# A minibinder against carbon monoxide dehydrogenase subunit G

The target is carbon monoxide dehydrogenase subunit G from Brevibacterium.

Target sequence: MKSFTLTGASALSPARLRTGLLDPTTWRGQDGVIESTADDALTVSFPLGTQSVPDSLSRFVPADAVLRMEVHTAAEAPVGSPQTAGLRVTVPGAPVMVRVELIAHPTAPAADPADAAEGVGSTLRAHTEIESSVPLFGPVVESALEPVVRSQLTEKFDELADLG

Starting binder: RRSRRRNIELLEEALKKVEKEVKEYKEEHGDIDEEEILEEIKEAFFAVYAVDYALDLVADFFLGGRQ

Here is the predicted structure of the unmutated complex.
Amino acid sequence: MKSFTLTGASALSPARLRTGLLDPTTWRGQDGVIESTADDALTVSFPLGTQSVPDSLSRFVPADAVLRMEVHTAAEAPVGSPQTAGLRVTVPGAPVMVRVELIAHPTAPAADPADAAEGVGSTLRAHTEIESSVPLFGPVVESALEPVVRSQLTEKFDELADLG
Amino acid sequence: RRSRRRNIELLEEALKKVEKEVKEYKEEHGDIDEEEILEEIKEAFFAVYAVDYALDLVADFFLGGRQ
């Protein structure tokens, strides 16, 4: 297993982040198919069959490949407290898993609970783990993929940091 | 603004390095099914290529709910 931690920011409050992550309409708007929902969890799949794939990987794309994302959050945090959530991302059948554990802190103390829910943004801490089950070479694969996943996330978090 | 091409290049570079390690391992030990192992490796790399798509979806949501 390889892991790293990044920090970022969002204009959404911790409560709005949790609500949005668990809301099926967040993902259906992106062609997600909801597999299950619960009070603190959601599982969604996204079809991958029309994605442009590098030539080196094109022979290994299953015809019905999906990206599966499992969202699990902590119970709704009190106003002014940090909120935790986890994302587990896989392609079923592939020998790798990516896990992102998020902690969202409100960016300012709430003066009014109603205002805190609507107007306060978040700072984010993301702990990411990469685990591969490739025989004999799992650790080698993890070490090779870690810089790629780090670059993917860093670019997203750099976009968040550039908000004016 | 998004550098999807750069991330694809990083992924392909990483794949070449791992393929070289598997090839060197087979030359030294000789007791692996190189083709089967490389197939599993490429499946793992495809999954990470696909994870970038999931990260875009989550990031777009975190950018202030531009839904």

All structures and binding outcomes here are computed predictions, not laboratory measurements.

## The middle of helix 2 and the start of helix 1

Trial 1 makes the swap V51T in the binder's helix 2, where Val51 rests against target Val89 and Val98. The swap is predicted to be harmless but brings no gain, so the starting binder remains the best design so far. Threonine touches both valines too, probably because its branched shape closely matches the side chain it replaces.

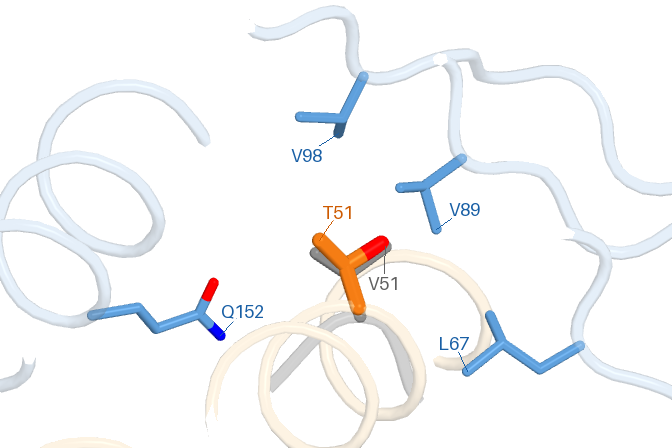
V51T near target Val89 and Val98, with the old side chain in gray, the new one in orange and target residues in blue. Throughout, dashed lines are the polar contacts of just the one model drawn; the discussion ignores those that don't recur across predictions.

Trial 2, Y49G, removes a ring that lies against target Ser52, Val53 and Pro54, along with a hydrogen bond to the Ser52 backbone. The modelled interface holds about level, and the swap is not kept. Glycine only grazes target Ser52 and Gln152. The contacts do not explain why losing so much side chain costs so little.

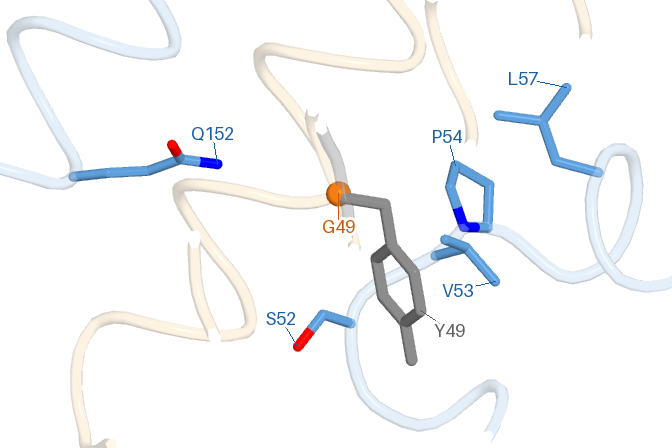
Y49G beside target Ser52, Val53 and Pro54.

Trial 3 tests N7D in helix 1. Binder Asn7 hydrogen-bonds to target Ser151 and Glu155 and touches Gln152. Predicted binding is about the same, and asparagine stays. Aspartate loses those contacts and puts a negative charge near target Glu155, which suggests that these hydrogen bonds contribute little overall.

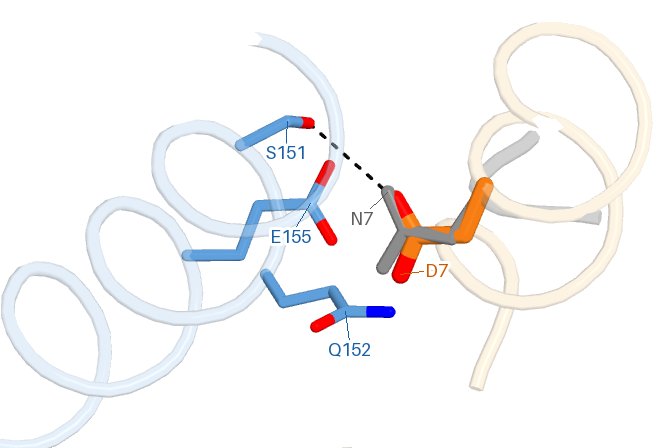
N7D with target Ser151, Gln152 and Glu155.

Trial 4 returns to helix 2 with L55F. Binder Leu55 sits against Gln152, Leu153 and Lys156 on a target helix. The modelled interface improves, and this becomes the best design so far. Phenylalanine keeps those neighbors and also reaches target Val149 and, on a strand, Val100. Nearby, binder Tyr53 and Ala54 gain contact with target Leu67 and Val89, respectively. The larger ring likely fills hydrophobic space between helix and strand that leucine leaves open.

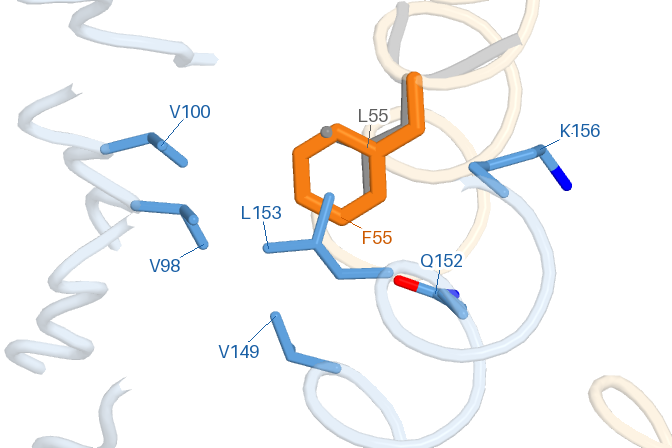
L55F among target Val100, Val149, Gln152, Leu153 and Lys156.

## The ends of helix 2 and the binder's tail

Trial 5 adds E43M to the design carrying Phe55. Binder Glu43 only brushes target loop residues Phe60, Gly93, Ala94 and Pro95. The swap is expected neither to help nor to hurt, and is set aside. Methionine makes similarly faint contact with target Gly93, Ala94 and Pro95, apparently finding no pocket in which to bury itself.

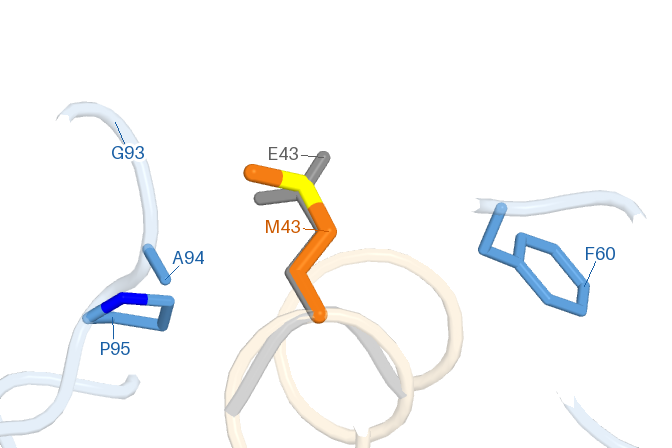
E43M near target Phe60, Gly93, Ala94 and Pro95.

Trial 6, R66D, reverses a charge in the binder's tail, where Arg66 lightly touches target Leu12 and Leu163. The modelled interface is no better or worse, so arginine remains. Aspartate just reaches target Arg16 without forming a salt bridge, probably too loose an encounter to matter.

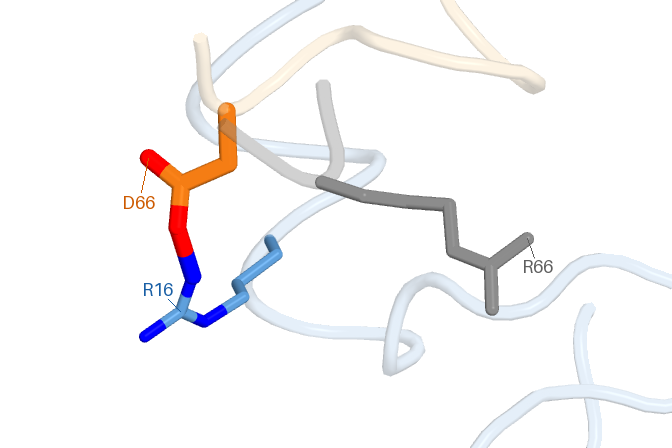
R66D near target Arg16, with the old binder overlaid on the new pose.

In trial 7, E39A shortens a helix 2 side chain that skims target Phe60. The swap is predicted to be neutral and is not carried forward. Alanine has no lasting contact with the target, so the glutamate's light touch seems dispensable.

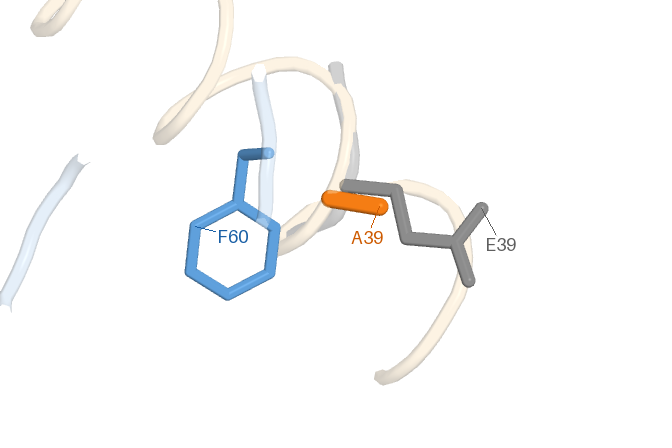
E39A beside target Phe60.

Trial 8 is I41Q, at a binder isoleucine nestled against target Val134 and Val141. The modelled interface deteriorates sharply, and the swap is discarded. Glutamine makes no stable target contact, and the binder shifts position. Binder Asn7 loses its hydrogen bonds to target Ser151 and Glu155, and binder Leu11 leaves target Val148, although helix 1 picks up other contacts. A polar amide likely suits the two valines poorly, removing an anchor that helps seat both binder helices.

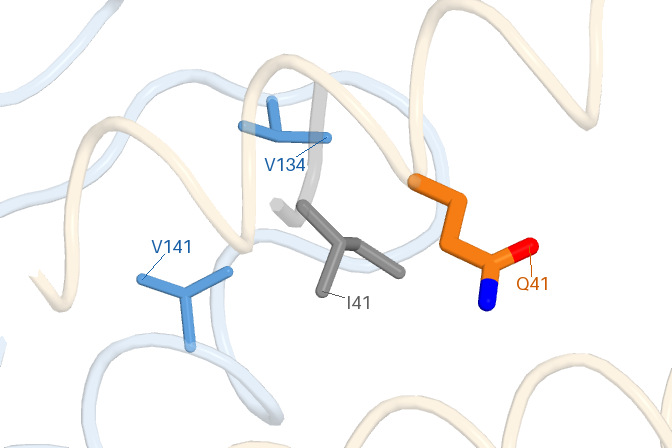
I41Q with target Val134 and Val141.

Trial 9 makes F62M at the far end of helix 2, where binder Phe62 meets target Leu17, Leu102, Leu124 and Leu160. The swap is predicted to be helpful, and the best design so far now carries L55F/F62M. Methionine keeps all of these partners except Leu102. Its flexible, nonpolar chain may fit among the leucines more easily than a rigid ring, though the contacts alone do not account for the gain.

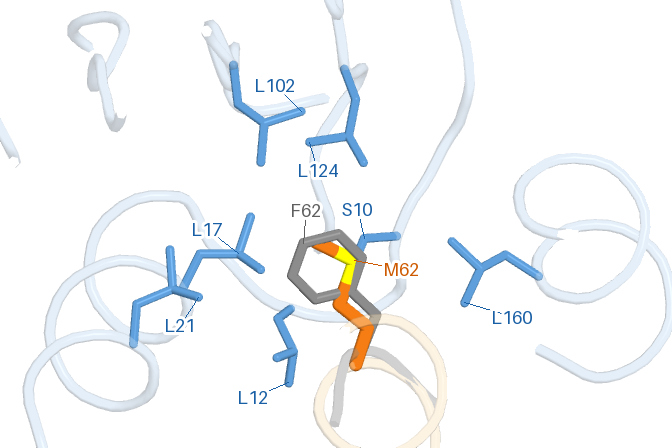
F62M among target Leu17, Leu102, Leu124 and Leu160.

## The rim along the target's loops

Trial 10, I8V, trims a helix 1 residue that leans on target Pro54. Predicted binding hardly changes from that of L55F/F62M, and isoleucine is retained. Valine still reaches the proline, so the extra carbon appears unnecessary.

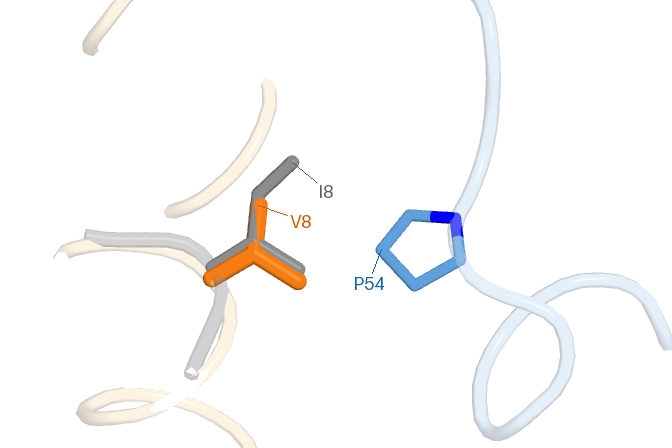
I8V beside target Pro54.

Trial 11 tries E43D, shortening the binder glutamate that grazes target Gly93, Ala94 and Pro95. The swap is expected to make little difference and is left out. Aspartate forms a salt bridge with target Arg59 and settles against Ala94. If that charge pair is exposed, competition from water could explain why it adds so little.

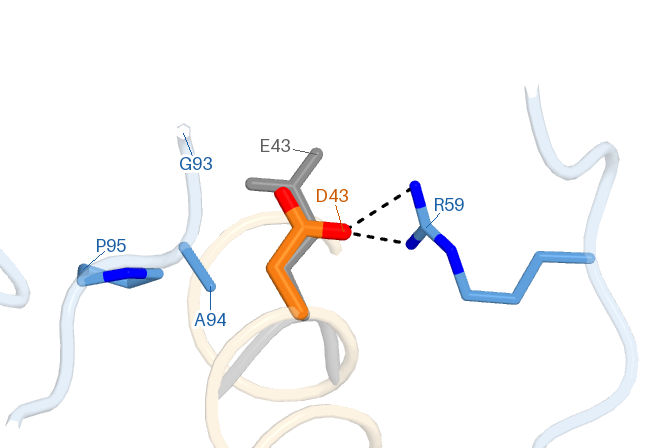
E43D with target Arg59, Gly93, Ala94 and Pro95.

Trial 12, E43R, reverses the charge of the same glutamate, at the edge of the target's Gly93 to Pro95 loop. The modelled interface stays about even, and Glu43 remains. Arginine lies against target Ala94. With methionine, aspartate and arginine all faring like glutamate, this position seems to care little about charge or length.

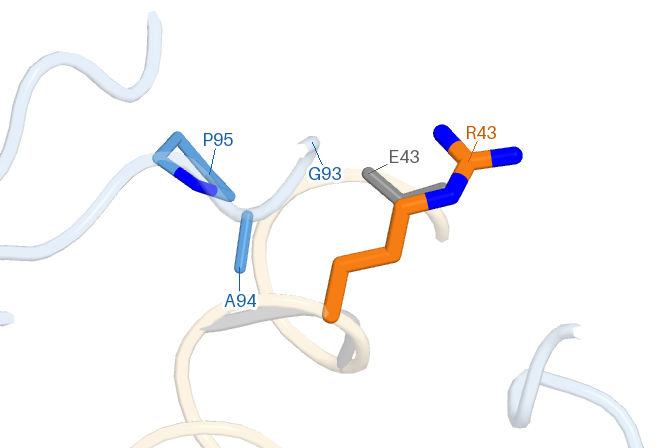
E43R near target Gly93, Ala94 and Pro95.

Trial 13 is E21Q, at a helix 1 glutamate in faint contact with target Phe137 and Val140. It is predicted to be harmless but no improvement, and is not adopted. Glutamine touches the same pair just as lightly, so the charge probably matters little here.

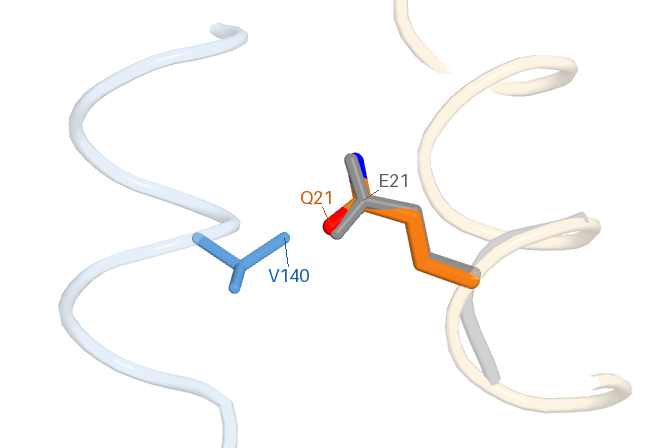
E21Q beside target Val140.

In trial 14, K42H replaces a helix 2 lysine that lies along target Phe60. Binding is expected to stay much as it is, and the lysine stays too. Histidine also meets Phe60, suggesting that either a ring or lysine's carbon chain can cover this surface.

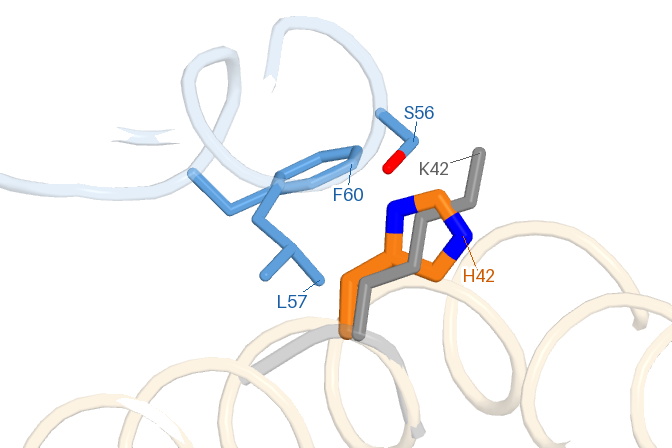
K42H near target Ser56, Leu57 and Phe60.

## Where helix 2 meets the tail

Trial 15 tests R66N. In the best design so far, binder Arg66 rests on target Ala11. The modelled interface neither improves nor deteriorates, and the swap is dropped. Asparagine finds no consistent partner on the target. Together with R66D, this suggests that the position contributes little.

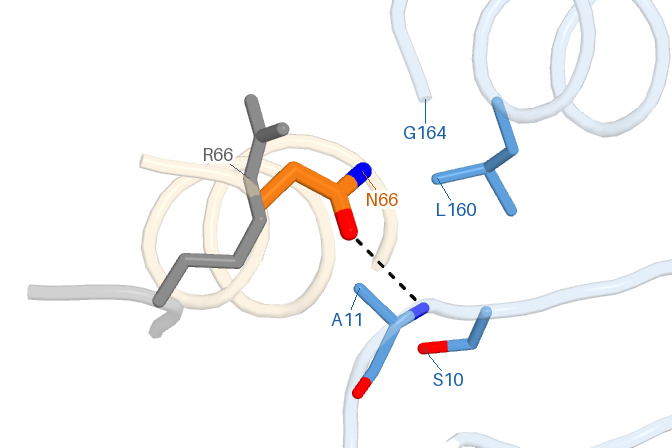
R66N near target Ser10, Ala11, Leu160 and Gly164, with the old binder overlaid on the new pose.

Trial 16, G65H, adds a side chain to binder Gly65, whose backbone hydrogen-bonds to target Arg16. The swap is predicted to be neutral and is not kept. Histidine makes no persistent target contact, and binder Arg66 comes away from target Ala11. Both lost interactions appear to be peripheral.

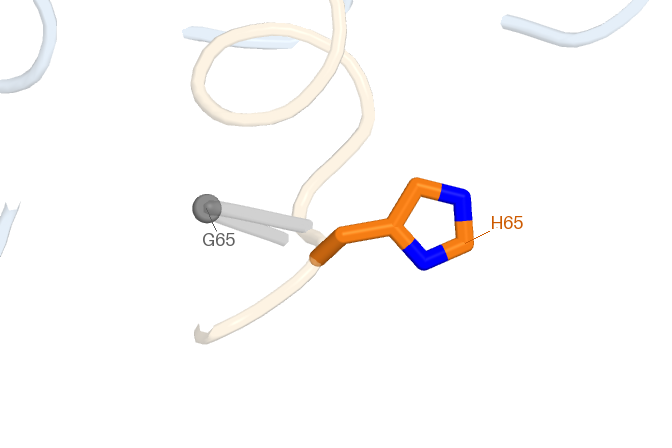
G65H with the old binder overlaid on the new pose and no target residue near enough to draw.

## The whole interface

The best design overall carries L55F/F62M. Its interface is modelled with confidence, and its predicted binding is far better than the starting binder's.

Final binder: RRSRRRNIELLEEALKKVEKEVKEYKEEHGDIDEEEILEEIKEAFFAVYAVDYAFDLVADFMLGGRQ

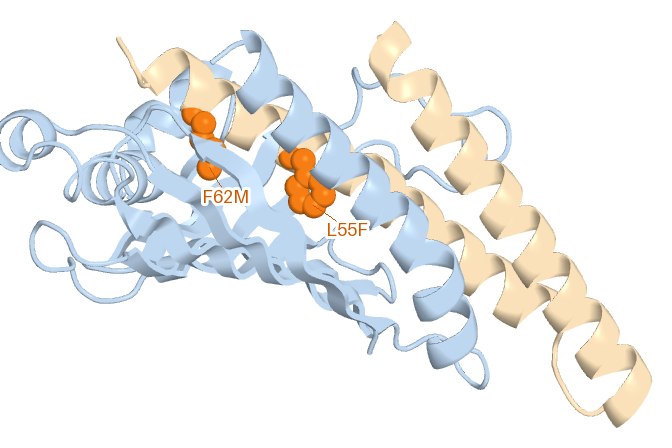
The whole final complex, with the target in pale blue, the binder in pale orange and the L55F/F62M side chains as orange spheres.

The predictions favor a well-fitted hydrophobic face along binder helix 2, with the clearest evidence at three positions. At 55, phenylalanine is preferred to leucine and reaches target Val100 and Val149. At 62, flexible methionine is preferred to phenylalanine among target Leu17, Leu124 and Leu160, so more bulk is not always better. At 41, nonpolar isoleucine is favored against target Val134 and Val141.

Binder Phe46, Val48, Val58 and Phe61 extend this face in the model, while binder Val22, Tyr25, Ile32 and Ile37 gather around target Phe137, but no trial tests them. Binder positions 7, 8, 21, 39, 42, 43, 49, 51, 65 and 66 tolerate the swaps tried, and adjusting charges around the rim brings no predicted gain. The change to avoid is a polar side chain such as glutamine at position 41, which is expected to hurt badly and move the binder out of position.